The target is a DNA hydrolase from Actinomycetes, possibly a single domain of it.

Target sequence: MSETFETIRYTADVVLIDTNGRVLLIERGWDPYEGCWALPGGHVDPGETSRAAAARELEEETGVPVAADELRQLGVWDAPGRDPRGRYVTVAYLAVVPAGTPTTAGDDARRAEWWPLDALPTLAFDHADILAAI

Starting binder, a nanobody numbered sequentially along its chain: QVQLVESGGGLVQPGGSLRLSCVASGFTGDAILMNWFRQAPGKEREFVAGVLLKYSITYYADSVKGRFTVSRDDAKNTVYLQMNSLKPEDTGVYYCKRILLFSGDDLWGQGTQVTVSS

In silico complex, binder last:
Amino acid sequence: MSETFETIRYTADVVLIDTNGRVLLIERGWDPYEGCWALPGGHVDPGETSRAAAARELEEETGVPVAADELRQLGVWDAPGRDPRGRYVTVAYLAVVPAGTPTTAGDDARRAEWWPLDALPTLAFDHADILAAI
Amino acid sequence: QVQLVESGGGLVQPGGSLRLSCVASGFTGDAILMNWFRQAPGKEREFVAGVLLKYSITYYADSVKGRFTVSRDDAKNTVYLQMNSLKPEDTGVYYCKRILLFSGDDLWGQGTQVTVSS
Repeated sequence: MSETFETIRYTADVVLIDTNGRVLLIERGWDPYEGCWALPGGHVDPGETSRAAAARELEEETGVPVAADELRQLGVWDAPGRDPRGRYVTVAYLAVVPAGTPTTAGDDARRAEWWPLDALPTLAFDHADILAAI
Repeated sequence: QVQLVESGGGLVQPGGSLRLSCVASGFTGDAILMNWFRQAPGKEREFVAGVLLKYSITYYADSVKGRFTVSRDDAKNTVYLQMNSLKPEDTGVYYCKRILLFSGDDLWGQGTQVTVSS
């Protein structure tokens, strides 16, 4: 019998919290979950660790520079149906930054905004579960 | 029956110290953050210091870094704010706040007055 391997898409996401109890989220511009909000993140590039990808994607999407070694790993979310596009596994990371940290919100096609942790918008994927882990 | 009670405020000379306490009681859910805020007369509440409870990560406003320290005693459901090298601009009512996910049930305490004056 031939072996069959499941294709798994490897991603990293960041829970970035400010000192006023807000989390930085990105508004999705496309399906799935168009108009919902997601944690900053994306695919881990070839040869890249998930920690390095988390720091890179955070800065690319929001303009916030957090060194990779300042990220705390929260865990891995690998539920088979968590992403309707296919089998996705994400490693989530956590960091805290000062309130008022500059972002690129409103400057690019993807909107980045700070949301109160007690008044979150509609979240994409399983990102509500990731936030519940903090 | 959930309550947050701040205590430990008072009148102190510049350069002095105070230790504030925030005691939580009656709660059954896990808070994510416990933050200290302060409010001077005629101004908005401003963030002072806090802790991300699960990981014991503390963080501070620039104006208090190096002078204030957050600590906690989980057995007593208490978070502390040690305030050293106090300045007149630290004067205000100090509040603690618990922040929970997905809930509008944030709690503020009633506040404790800190006055720094010679």

All structures and effects on binding described here are computed predictions, and none has been measured.

Q: Binder L52, in CDR2, packs against target L94. Binder F102, in CDR3, forms a backbone-to-backbone hydrogen bond with target L117 and rests against L120 and A128. What happens when L52P and F102G are made together?

A: Predicted binding is reduced, so the starting design remains the parent sequence. The variant cannot be placed reliably on the target. Proline restricts the backbone and glycine removes an entire aromatic side chain, so either edit could weaken the hydrophobic packing.

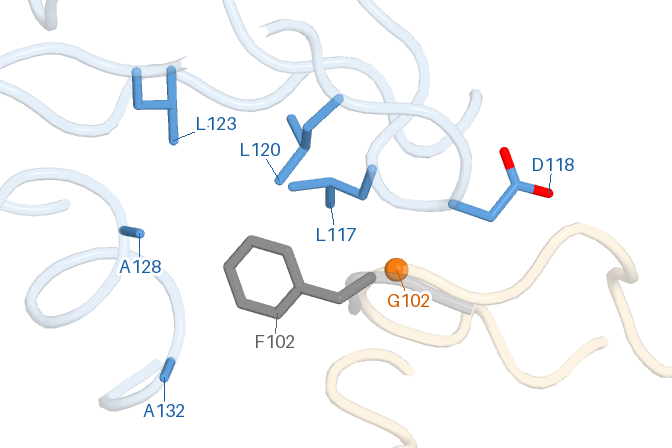
F102G near target L117, L120 and A128, with the old side chain in gray, the new one in orange and target residues in blue. Throughout, dashed lines are the polar contacts of just the one model drawn; the text counts only contacts that most of the models share.

Q: In CDR1, binder L33 grazes target I17, G21 and L117, while K54 in CDR2 hydrogen bonds to the backbone of target A133. How does a variant with L33I and K54M fare?

A: It is a poorer predicted binder, with an uncertain position on the target. Methionine lacks lysine's amino group for hydrogen bonding, and isoleucine branches closer to the backbone than leucine. Either difference might matter, and neither edit is kept.

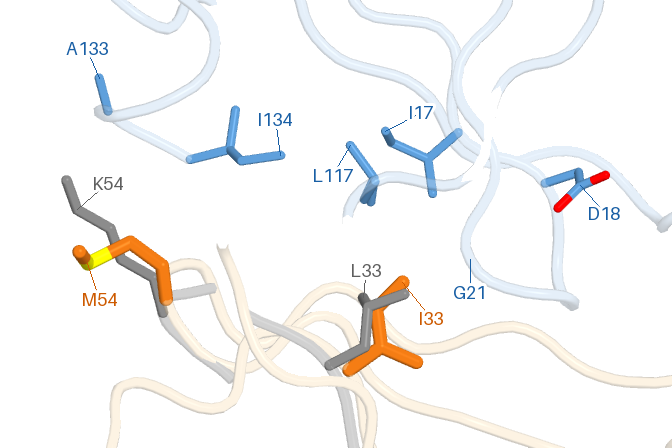
L33I and K54M, shown with target I17, G21, L117 and A133.

Q: Binder I99, in CDR3, lies in light contact with target N20, G21 and L117. What follows from combining I99L with F102M, at the residue that meets target L117, L120 and A128?

A: The variant ranks lower than the parent sequence and has no dependable binding pose. Both edits preserve hydrophobicity, which suggests that shape matters too. A flexible methionine may substitute poorly for a flat ring, though I99L could also be responsible.

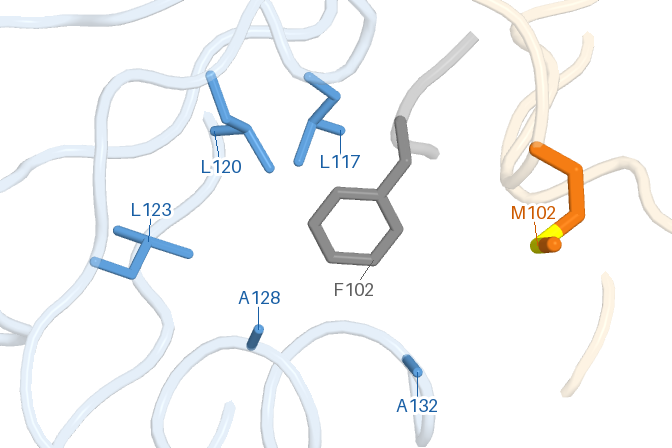
F102M laid onto the earlier design's pose, near target L117, L120 and A128.

Q: Binder Y55, in CDR2, packs against target R72, L74 and L94. What does Y55D do on its own?

A: Predicted binding is essentially unchanged, and the parent sequence keeps its tyrosine. D55 only brushes target L74, so most of the ring's packing is gone at little apparent cost. The contacts do not explain this tolerance, but it suggests that a ring is optional here.

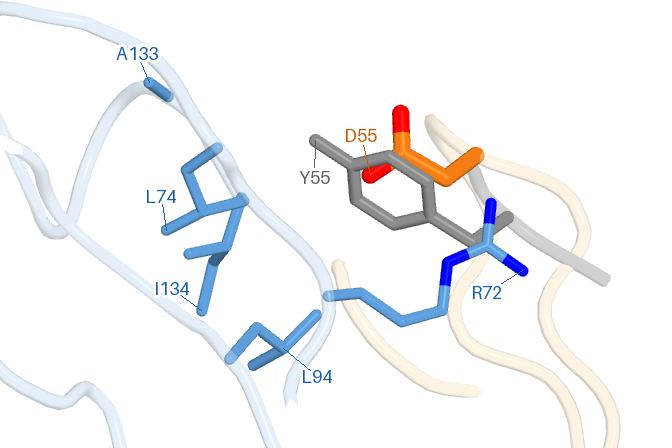
Y55D beside target R72, L74 and L94.

Q: K54W and Y55W put adjacent tryptophans into the binder's CDR2. They replace the lysine that bonds to target A133 and the tyrosine lying against R72, L74 and L94. What is the effect?

A: The pair is expected to reduce affinity and is dropped. No clear pose emerges. Two bulky rings may be hard to accommodate side by side, or the loss of lysine's hydrogen bond may be the problem.

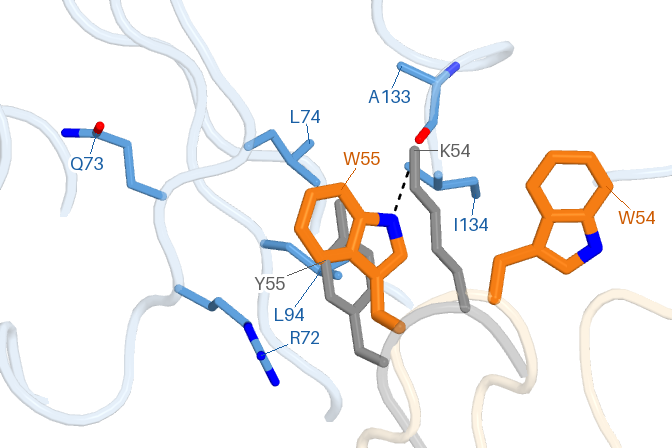
K54W and Y55W, with target R72, L74, L94 and A133.

Q: Binder Y59, also in CDR2, packs against target T19 and V96. How does Y59G compare with the parent sequence?

A: It ranks far lower, and the binder's placement becomes unreliable. With only one edit, the loss can be assigned to this position. The tyrosine ring probably supplies important packing over T19 and V96, and glycine may also loosen the binder's backbone.

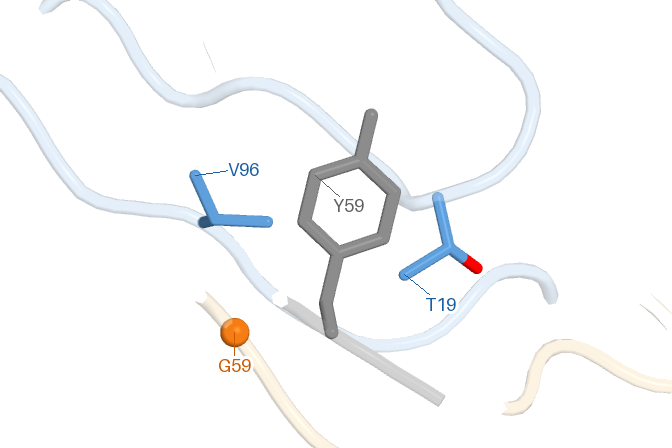
Y59G next to target T19 and V96.

Q: Binder Y55 covers target R72, L74 and L94, and binder Y59 covers T19 and V96. What comes of Y55G together with Y59Q?

A: This is a much poorer predicted binder, without a trustworthy pose, and it is set aside. Since position 55 tolerated aspartate while position 59 suffered from glycine, losing the Y59 ring is the likelier cause. A contribution from Y55G cannot be excluded.

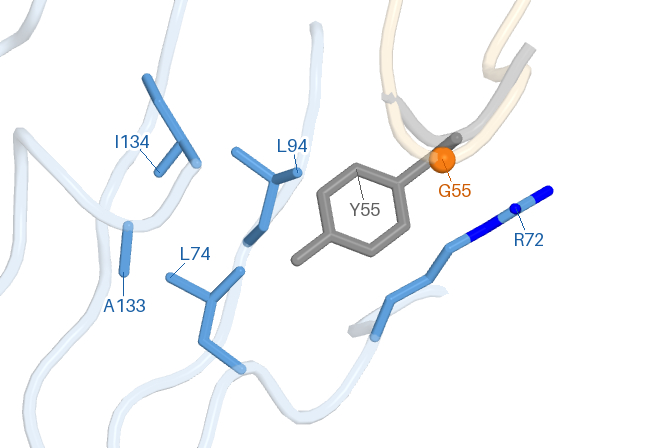
Y55G near target R72, L74 and L94.

Q: Binder L52 sits against target L94. What happens with L52R alone?

A: Predicted binding is sharply reduced, so leucine stays. The variant finds no well-defined position on the target. L94 and nearby V96 and I134 form a nonpolar patch, where burying arginine's charge would probably be costly.

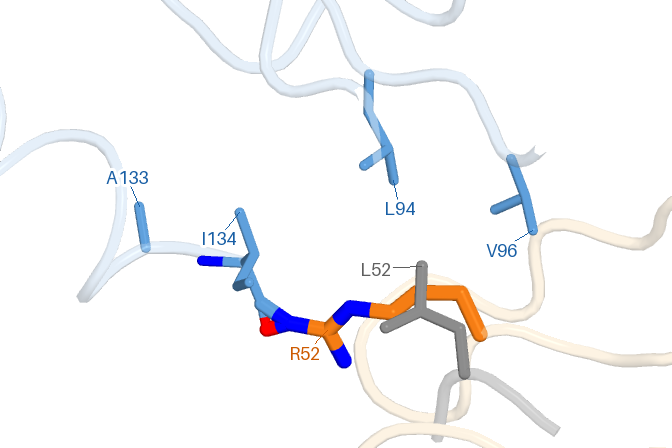
L52R facing target L94, V96 and I134.

Q: In CDR3, I99F changes the binder residue that skims target N20, G21 and L117, and F102D changes the one that meets L117, L120 and A128. How do they do together?

A: The combination is predicted to be harmful, leaving the pose in doubt and the parent sequence in place. Aspartate seems ill suited to a surface of leucine and alanine, and phenylalanine may crowd position 99. Every variant so far that replaces F102 has ranked lower, though each carried a second edit.

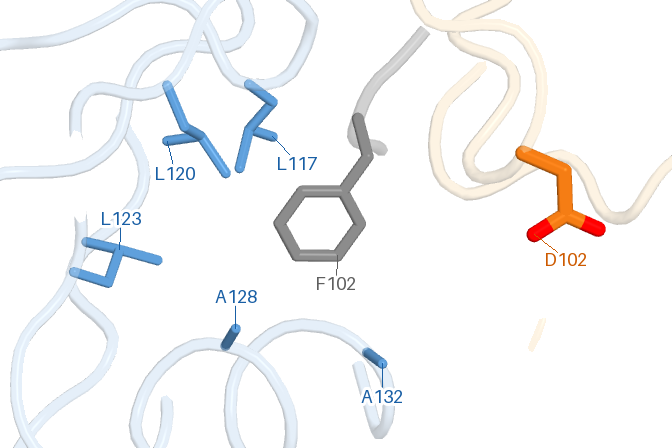
F102D laid onto the earlier design's pose, near target L117, L120 and A128.

Q: Binder G29 and D30, in CDR1, make no consistent contact with the target. What is the result of G29P with D30G?

A: Predicted binding is improved, and this variant becomes the parent sequence. The new residues stay clear of the target too. Elsewhere, binder Y55 gains a hydrogen bond to the backbone of target A133, and binder G104 forms a backbone-to-backbone hydrogen bond with target D118. Adding a rigid proline and moving the flexible glycine along may reshape CDR1 and let the other loops seat better, but the two edits' shares are unknown.

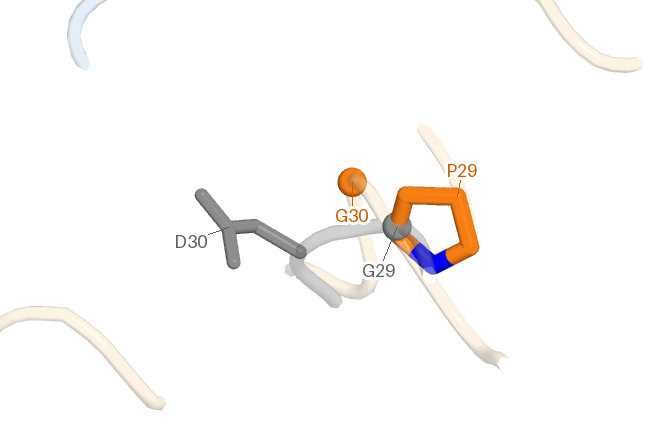
G29P and D30G, with no target residue close enough to be drawn.

Q: Binder I99 now lightly touches target N20, G21, L117 and D118, and binder G104 has its backbone bond to D118. What do I99R and G104H do?

A: The variant ranks far lower, has no reliable pose and is discarded. Arginine might seem a natural partner for acidic D118, but it may be too long or too polar beside L117. Histidine could also disturb a backbone shape that glycine allows, breaking the bond to D118.

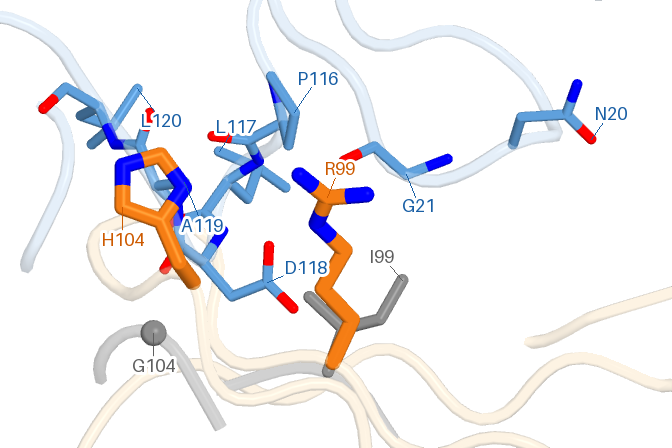
I99R and G104H laid onto the earlier design's pose, near target N20, G21, L117 and D118.

Q: Binder L52 packs against target L94, and binder S103, in CDR3, just reaches target D118. How does L52F with S103K turn out?

A: This is a better predicted binder, and both edits join the parent sequence. F52 extends across target L94, V96 and I134, whereas K103 still only grazes D118. Binder I99 gains packing on target N20, while binder L33 loses packing on G21 and L117, and binder L101 loses it on L131. A larger nonpolar side chain plausibly covers the L94 patch better, consistent with arginine's poor showing there. Lysine's charge might also help near D118, so neither edit can take sole credit.

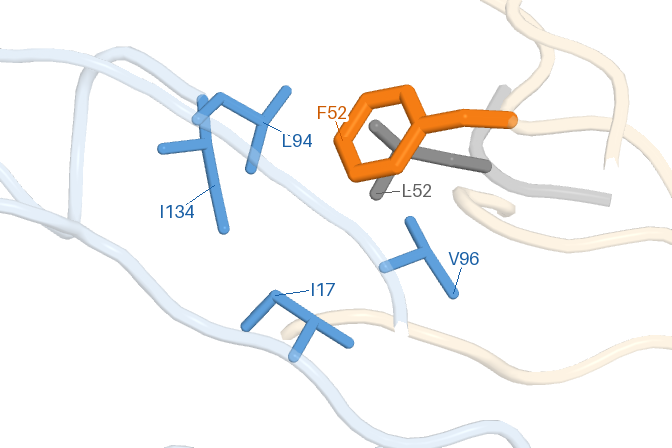
L52F against target L94, V96 and I134.

Q: Binder T58, in CDR2, has no lasting contact with the target. What is the effect of T58I?

A: It is expected to reduce affinity and is not carried forward. I58 makes no steady contact either, but binder F52 loses its packing on target V96. Binder F102 regains its backbone bond to target L117 and its packing on L120, while binder D106 comes close to the like-charged target D118. The edit may shift the pose so that repulsion and lost packing outweigh the gains.

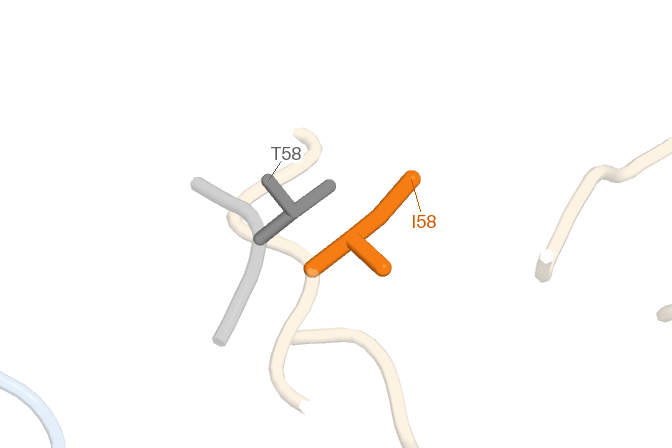
T58I, with no target residue near enough to be shown.

Q: Binder Y55 lies against target R72, L74 and L94, while binder L100, in CDR3, has no regular target contact. What happens with Y55H and L100G?

A: Predicted binding is greatly reduced, and the parent sequence stands. Yet H55 packs against target L74, L94 and I134 and forms a backbone hydrogen bond to R72, while G100 stays out of contact. These contacts do not account for the drop. L100 may support the shape of CDR3, although this variant does not isolate its role.

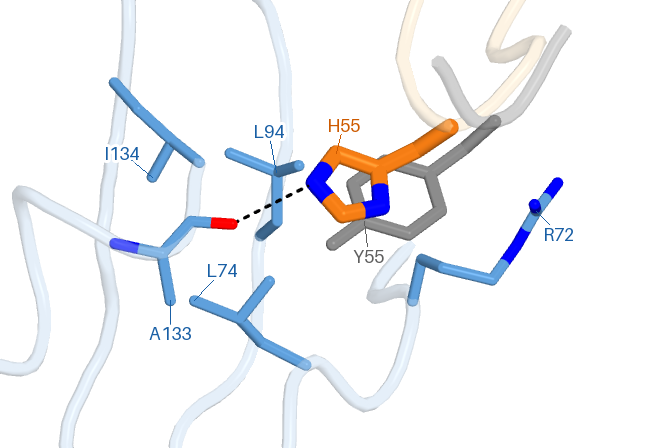
Y55H among target R72, L74, L94 and I134.

Q: Binder I32, in CDR1, packed against target I134 at the start and now only brushes L117. What does I32T do?

A: The edit is predicted to be very helpful and is kept. T32 itself has no steady target contact. Binder Y55 gains a backbone hydrogen bond to target R72, binder L101 packs on G21 and binder F102 packs on L117, while binder F52 gives up I134. The benefit appears indirect: a smaller, more polar residue may leave the neighbouring loops room to settle.

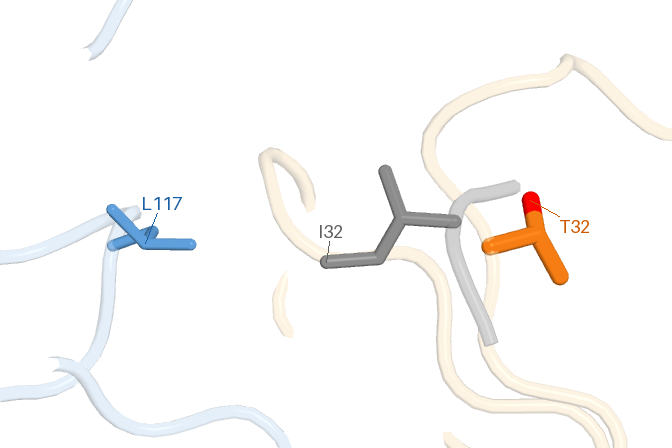
I32T near target L117.

That last variant is the best overall. It carries G29P, D30G, I32T, L52F and S103K, ranks far higher than the starting design and has a confidently predicted interface.

Final sequence: QVQLVESGGGLVQPGGSLRLSCVASGFTPGATLMNWFRQAPGKEREFVAGVFLKYSITYYADSVKGRFTVSRDDAKNTVYLQMNSLKPEDTGVYYCKRILLFKGDDLWGQGTQVTVSS

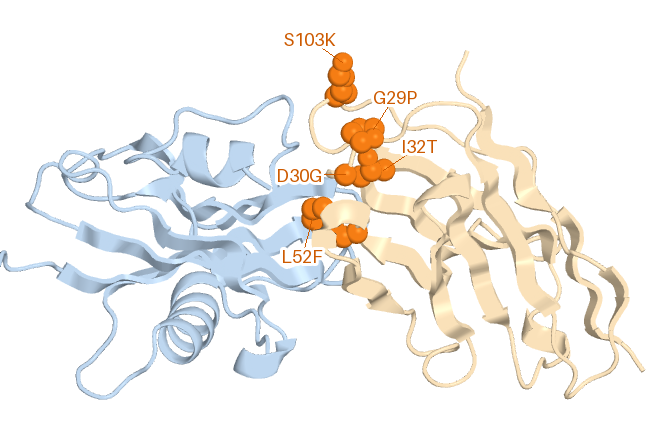
The whole final complex, with the target in pale blue, the binder in pale orange and side chains that differ from the start as orange spheres.

For this target, the predictions favor broad nonpolar coverage supported by hydrogen bonds to the backbone. The clearest preferences are in the binder's CDR2: a tyrosine at 59 over target T19 and V96, and a hydrophobic residue at 52, phenylalanine in the best design, over L94 and V96. Binder L33 and F47 also pack around target T19, and binder N35 bonds to its backbone. Binder K54 bonds to the backbone of target A133, while Y55 and I57 cover the area around target R72 and L94. Position 55 appears more forgiving, having tolerated aspartate.

In CDR3, the favored side chains are hydrophobic: I99 against target N20, L101 against G21 and L117, and F102 against L117, L131 and I134. In CDR1, the predictions favor threonine at 32 and the P29 and G30 pair, which probably act through loop shape.

The predictions argue most firmly against putting arginine at binder position 52 or stripping the side chain from 59, and also against isoleucine at 58. Replacing K54, I99, L100, F102 or G104 looks risky as well, although that evidence comes only from paired edits.